Engineer: The target is a bacterial carboxymuconolactone decarboxylase-like domain-containing protein: MEQRMDLAGEIPAAYKAMMGLEAFVQSTGVEKSLLELIKIRASQINGCAFCIDMHTKDARKAGESEQRIYMLNAWREAPFYSDEERAVLALTESVTLVTQGHVPDDVYSEAERHFDTKRLGEIIMAIVTINAWNRIAITTRMMPQ

The starting antibody Fv, numbered sequentially along each chain, is: VH: QVQLQESGPGLVKPSETLSLTCTVSGFIIRKNVWHWVRQAPGKGLEWLGVIRSRGSTDYNTPFTSRLTISVDTSKNQFSLKLSSVTAADTAVYYCARFFLFYGDHWGQGTLVTVSS VL: EIVLTQSPDFQSVTPKEKVTITCRASQSVGIILHWYQQKPDQSPKLLIKHASTSASGIPSRFSGSGSGTDFTLTINSLEAEDAATYYCQQYPGTSYTFGQGTKLEIK

Backbone model:
Amino acid sequence: MEQRMDLAGEIPAAYKAMMGLEAFVQSTGVEKSLLELIKIRASQINGCAFCIDMHTKDARKAGESEQRIYMLNAWREAPFYSDEERAVLALTESVTLVTQGHVPDDVYSEAERHFDTKRLGEIIMAIVTINAWNRIAITTRMMPQ
Amino acid sequence: QVQLQESGPGLVKPSETLSLTCTVSGFIIRKNVWHWVRQAPGKGLEWLGVIRSRGSTDYNTPFTSRLTISVDTSKNQFSLKLSSVTAADTAVYYCARFFLFYGDHWGQGTLVTVSS
Amino acid sequence: EIVLTQSPDFQSVTPKEKVTITCRASQSVGIILHWYQQKPDQSPKLLIKHASTSASGIPSRFSGSGSGTDFTLTINSLEAEDAATYYCQQYPGTSYTFGQGTKLEIK
């Protein structure tokens, strides 16, 4: 299996726009460990091997436990995640699977209990950004390394 | 596995054209973006240019009048021609695949000496 | 044109030391900044991509950080095989640019 194209090399301006969104997400006060959970979970749902490979390696390098990564797709059934993390994971799933029921009020309200409006907006943008990356990587068939 | 191999004359006379070919195996050339980079003896890396899948190119500014990069999809090769060379063009020339703006696969390099 | 300036140009180092190399861009490049290692008579080898992400197969002692104009490559416990020249590289939109290089030698 081989990539379909290198989007960055073919249309540099588009890739730079994506990097602008990524830079914004990285500049927020959202904890890095939480950002990696968002990125891994969205990537699992979308089936993006390139993104799963990258973000699981990044998380491990930053000290995330392998067991928390292994169990992430079953986070509802595992005791390894804080209430704050569970709220974000539920939001990540709803926003990622938006055509399958949108974002239910109870999911959004639970996120509001843990994050003020600014931080919640930053989390929403982190979810949107990784979903855009997933779509680019899947469509252009970017290969895990 | 990607393998890139530079080939061409190691000695070129001043004022003539330096011509190199990069043979690519393990990747389909028209699905990737390809670069030439050089390194004068004892000096740093210098980017020369890029060629994209449909043949569009960008060249580093000092080379725009002298440099041509081309692709031959039937041979899975891309090539470099640098006209009007001088001793300053003596360097190791590398071909490379770039992905997401970084070079992740490089040829071994070939030394080209410009000398009379 | 964006200039990448590395510091230091040269450093003599002892095994097991922590080594820090810096790269400063004349204008912001966001996180589009990459690091390469080049040993004598070898082609460059990608170490770090997009400021902080390790390339495949790179030892954990190598790490990158930074954004905007200031970037750092760190080797946490230097090994003898790390004697090499290190380059940062970026893309400002029209051309690719490398820093001038930082040479590390073993004492």

Analyst: All structures and outcomes here are a model's predictions, plausible but not verified by measurement.

Engineer: If we swap in heavy-chain R52N, in CDR-H2, does the binder hold onto the target any differently?

Analyst: Yes, it is predicted to hold far less well. Heavy-chain Arg52 hydrogen-bonds to the backbone of target Gly9 and rests against Glu10. Asparagine may be too short to do either, though the variant has no reliable modelled placement to confirm that.

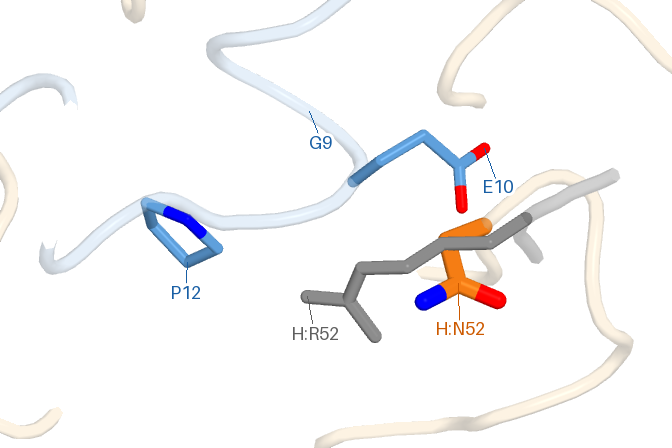
Heavy-chain R52N is shown with target Gly9, Glu10 and Pro12, with the old side chain gray, the new one orange and target residues blue. These views use one predicted model apiece and draw its polar contacts as dashes; a bond that most other predictions lack is treated as absent in the text.

Engineer: After heavy-chain L100F, in CDR-H3, does the binder attach better than before?

Analyst: No, predicted attachment is much weaker. Heavy-chain Leu100 nestles against target Tyr15 and Met142. A rigid ring may crowd that spot, but how this variant sits is uncertain.

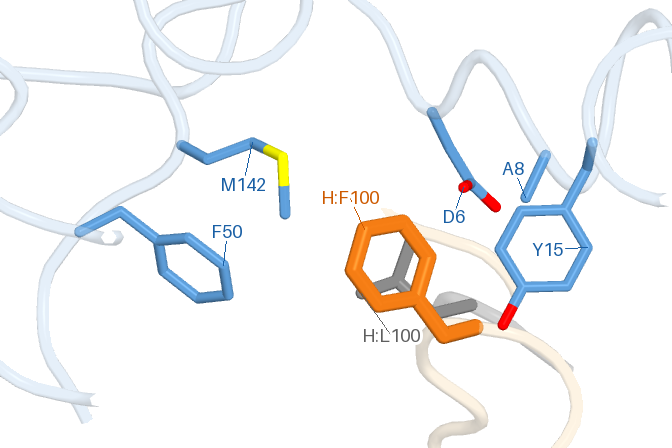
Heavy-chain L100F is shown with target Ala8, Tyr15 and Met142.

Engineer: How does heavy-chain R97Y + light-chain H50I stack up against the current lead?

Analyst: Behind it in predicted binding, so the starting design stays. Heavy-chain Arg97 in CDR-H3 only grazes target Gln3, while light-chain His50 in CDR-L2 lies against target Tyr15 and Met19. The new contacts are unresolved, and neither change can be blamed alone.

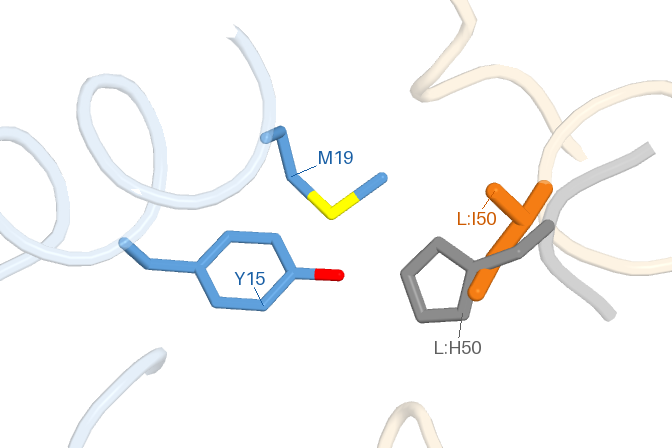
Light-chain H50I is shown with target Tyr15 and Met19.

Engineer: Does heavy-chain F101L, in CDR-H3, leave affinity intact?

Analyst: Predicted affinity actually rises sharply, making this the current lead. Heavy-chain Phe101 touches target Ala8, Pro12, Tyr15 and Lys16, whereas leucine keeps just Ala8 and Tyr15. Light-chain His50 also loses target Met19. These losses don't explain the gain; perhaps a smaller, more flexible hydrophobic group fits this helical surface with less strain.

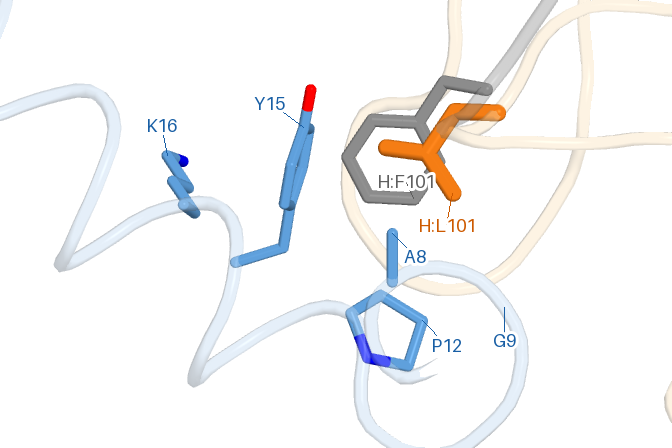
Heavy-chain F101L is shown with target Ala8, Pro12, Tyr15 and Lys16.

Engineer: If we add heavy-chain K31N + light-chain P92E, does the binder hold on any differently?

Analyst: Yes, it is expected to hold on better, and both changes carry forward. In CDR-H1, heavy-chain Asn31 keeps lysine's backbone hydrogen bond to target Gln3 and its contact with Arg4, and adds a bond to Gln3's backbone. In CDR-L3, light-chain Pro92 only brushes target Lys16, while glutamate forms a salt bridge with it. Light-chain Ile32 loses its packing against target Met19. Either new polar contact could account for the gain.

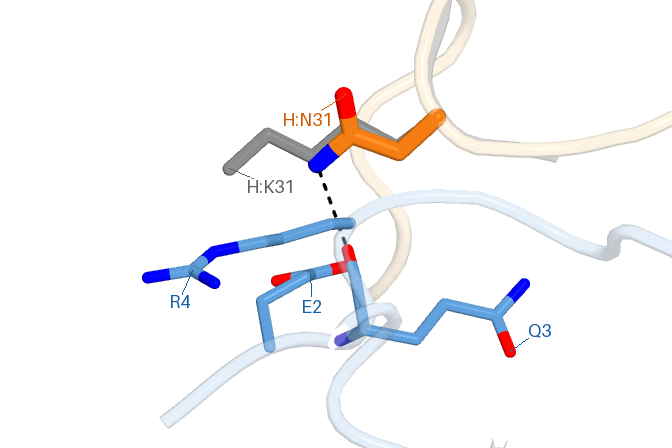
Heavy-chain K31N is shown with target Glu2, Gln3 and Arg4.

Engineer: Does the binder attach better after heavy-chain F27D + V33S, both in CDR-H1?

Analyst: No, it is modelled to attach far less well. Heavy-chain position 27 makes no lasting target contact either way. Heavy-chain Val33 sits against target Gly9 and Glu10, while serine instead hydrogen-bonds to Asp6. The binder shifts, gaining a salt bridge from heavy-chain Arg30 to target Glu2 but losing, among other contacts, the bond from heavy-chain Asn32 to target Gln3. Lost valine packing or a disturbed loop could be responsible.

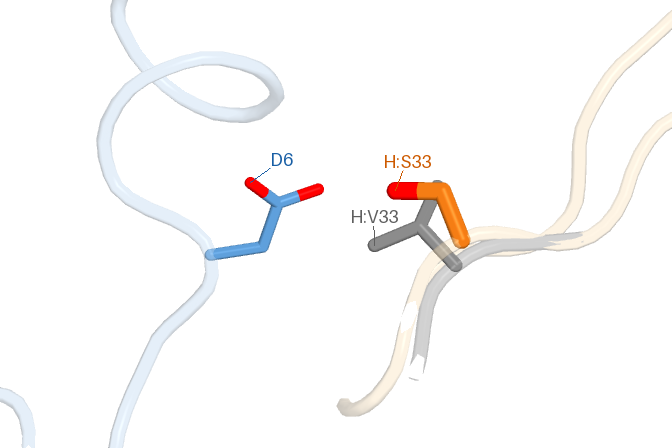
Heavy-chain V33S is shown with target Asp6, with the old binder overlaid on the new pose.

Engineer: How does light-chain T53K, in CDR-L2, compare with the current lead?

Analyst: Roughly level in predicted binding, so it isn't kept. Threonine has no consistent partner, and lysine reaches target Asp58 to form a salt bridge. That pairing may barely repay the cost of displacing water.

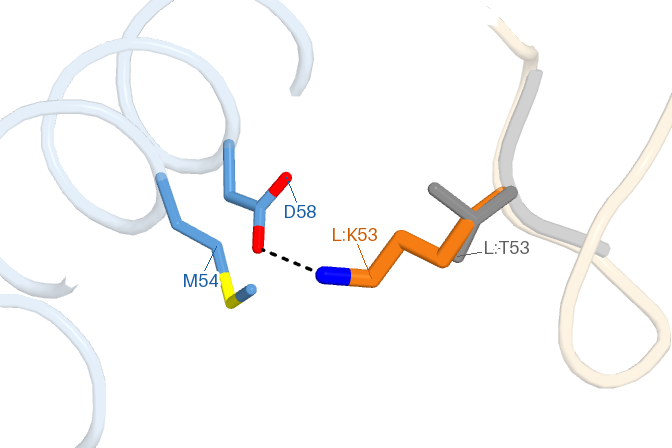
Light-chain T53K is shown with target Met54 and Asp58.

Engineer: Does heavy-chain R52T + L100F leave affinity intact?

Analyst: No, computed affinity drops steeply. Heavy-chain Thr52 only skims target Gly9 and Glu10, losing arginine's hydrogen bond. Heavy-chain Phe100 adds target Ala8 to Tyr15 and Met142, but lacks the backbone bond that leucine makes to target Asp6 in the current lead. Both lost bonds may matter.

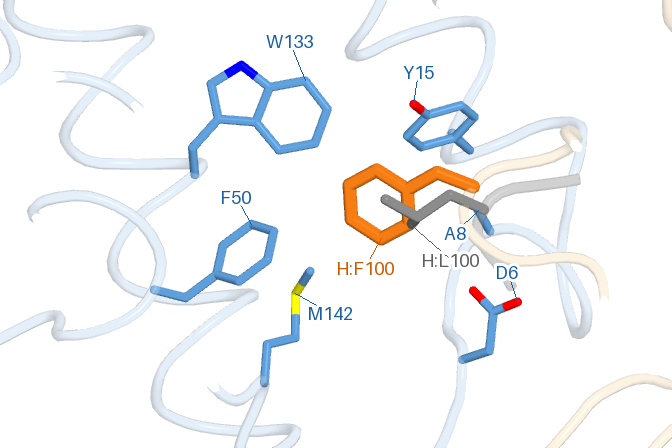
Heavy-chain L100F is shown with target Asp6, Ala8, Tyr15 and Met142.

Engineer: With heavy-chain N32H + F99Q, in CDR-H1 and CDR-H3, is the hold any different?

Analyst: Yes, the predicted hold is much weaker. Heavy-chain His32 touches target Gln3 without asparagine's hydrogen bond. Heavy-chain Gln99 bonds to that same residue but gives up phenylalanine's packing against target Gln3, Asp6 and Met142. Heavy-chain Asn31 and Leu100 lose their hydrogen bonds too, and new hydrophobic contacts further along CDR-H3 apparently don't compensate.

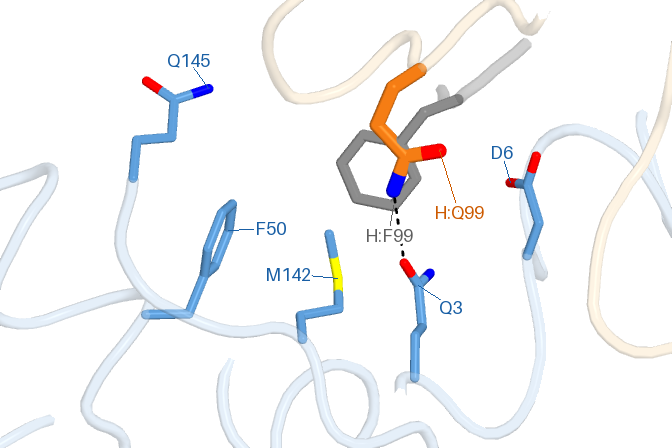
Heavy-chain F99Q is shown with target Gln3, Asp6 and Met142.

Engineer: After light-chain S54R, in CDR-L2, does the binder attach better?

Analyst: No, predicted attachment is about as before, so serine stays. It hardly reaches target Lys61, whereas arginine puts a like charge nearby, and heavy-chain Asn31 gains packing against target Gln3. Flexible side chains and surrounding water may soften the repulsion.

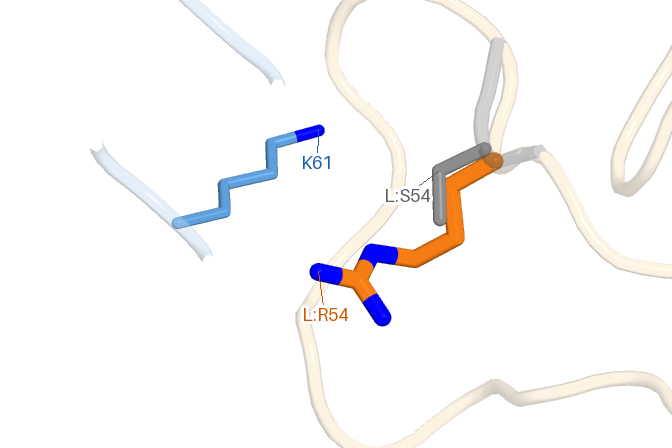
Light-chain S54R is shown with target Lys61.

Engineer: Where does light-chain I32Y, in CDR-L1, stand against the current lead?

Analyst: Far behind it in modelled binding. Isoleucine just grazes target Met19, while tyrosine presses against Lys16 and Met19, and light-chain His50 gains packing against target Tyr15. The added contacts don't explain the drop, though the ring may be too bulky beside this helix.

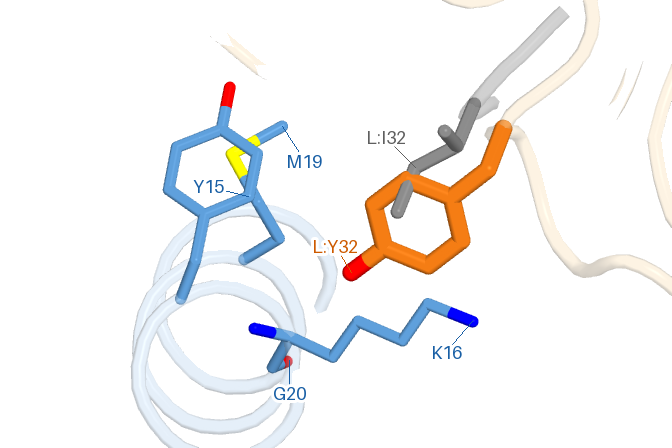
Light-chain I32Y is shown with target Tyr15, Lys16 and Met19.

Engineer: Is affinity preserved with heavy-chain L100Y?

Analyst: No, predicted affinity falls. Tyrosine keeps leucine's backbone bond to target Asp6 and its contacts with Tyr15 and Met142, and adds Ala8. Heavy-chain Asn31 and Val33 gain contacts too, so the cause isn't evident. Together with the phenylalanine variants, this suggests that an aromatic ring fits here less well than leucine.

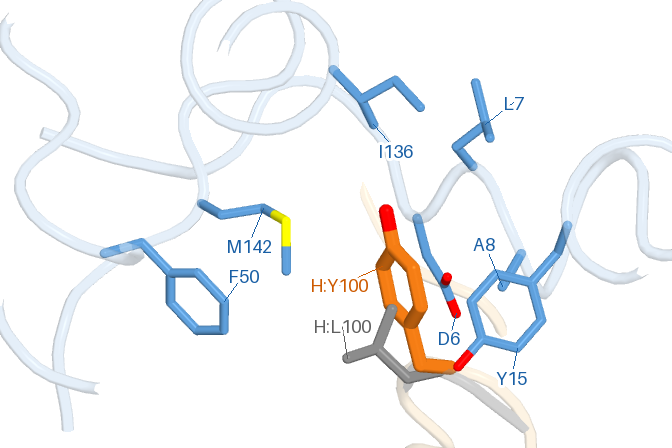
Heavy-chain L100Y is shown with target Asp6, Ala8, Tyr15 and Met142.

Engineer: If we swap in light-chain Y91Q, in CDR-L3, does the hold change?

Analyst: Yes, the variant is predicted to hold on better and becomes the current lead. Glutamine retains tyrosine's contact with target Pro12 and adds hydrogen bonds to Lys16 through both its backbone and its side chain. Its flexible amide probably suits the lysine's charged tip.

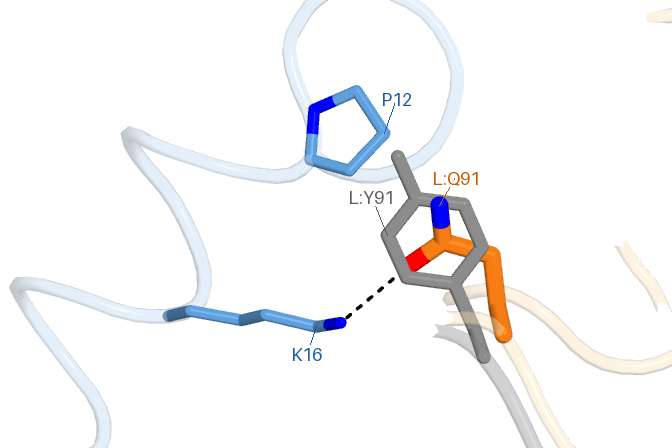
Light-chain Y91Q is shown with target Pro12 and Lys16.

Engineer: Does heavy-chain N32D make the binder attach better?

Analyst: No, it is expected to attach far less well. Both asparagine and aspartate hydrogen-bond to target Gln3, so the contacts offer no explanation. The new negative charge may be unwelcome near target Glu2 and Asp6.

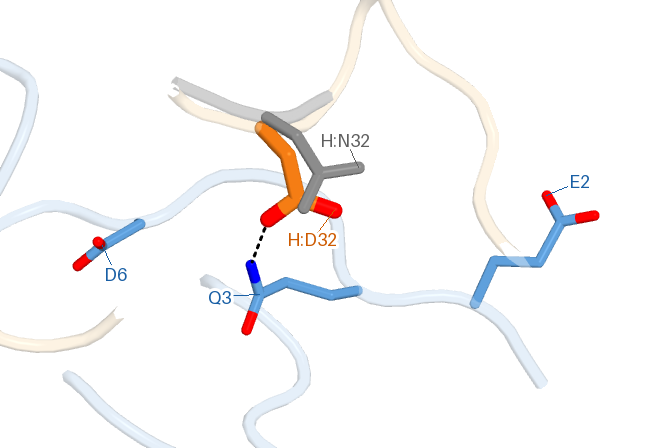
Heavy-chain N32D is shown with target Glu2, Gln3 and Asp6.

Engineer: How does heavy-chain F99W stack up against the current lead?

Analyst: Far behind it in predicted binding. Tryptophan meets target Asp6 and Met142 as phenylalanine does, but the binder moves. Heavy-chain Leu100 loses its contacts with those same residues, and heavy-chain Leu101 trades target Ala8 for Trp133 and Met142. The larger ring likely displaces its neighbours in CDR-H3.

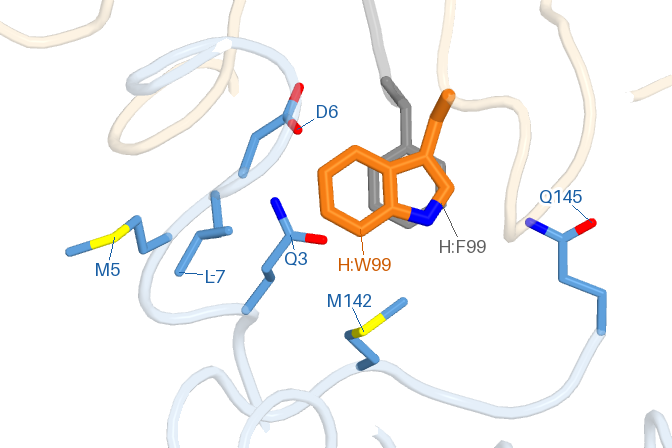
Heavy-chain F99W is shown with target Gln3, Asp6 and Met142.

Engineer: Which design comes out best overall?

Analyst: The one carrying heavy-chain K31N + F101L and light-chain Y91Q + P92E. It is predicted to bind far better than the start, with a confidently modelled interface: VH: QVQLQESGPGLVKPSETLSLTCTVSGFIIRNNVWHWVRQAPGKGLEWLGVIRSRGSTDYNTPFTSRLTISVDTSKNQFSLKLSSVTAADTAVYYCARFFLLYGDHWGQGTLVTVSS VL: EIVLTQSPDFQSVTPKEKVTITCRASQSVGIILHWYQQKPDQSPKLLIKHASTSASGIPSRFSGSGSGTDFTLTINSLEAEDAATYYCQQQEGTSYTFGQGTKLEIK

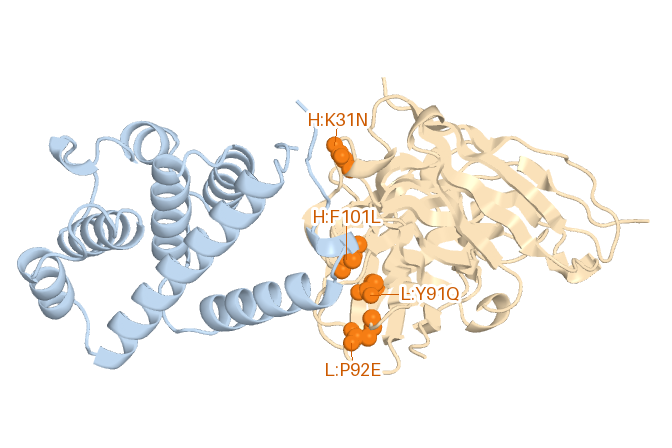
The whole final complex is shown with the target pale blue, the binder pale orange and side chains that differ from the start as orange spheres.

Engineer: What does this target want from a binder?

Analyst: The predictions favor a hydrophobic CDR-H3 of limited bulk: heavy-chain Phe99 against target Asp6 and Met142, heavy-chain Leu100 against target Tyr15 and Met142 with a backbone bond to Asp6, and heavy-chain Leu101 against target Ala8, Pro12 and Tyr15.

Around that core, they favor neutral amides at heavy-chain positions 31 and 32 for target Gln3, and heavy-chain Val33, Arg52 and Ser53 around target Gly9 and Glu10. Target Lys16 appears best served by a hydrogen-bonding glutamine at light-chain 91 and an acid at 92, although the acid's benefit can't be separated from that of heavy-chain Asn31.

They disfavor aromatic rings at heavy-chain 100 and 101 or light-chain 32. On the heavy chain they also disfavor tryptophan at 99, a negative charge at 32 and short replacements for Arg52. Positive charges at light-chain 53 or 54 bring no predicted gain, and extra contacts alone are a poor guide to a better fit.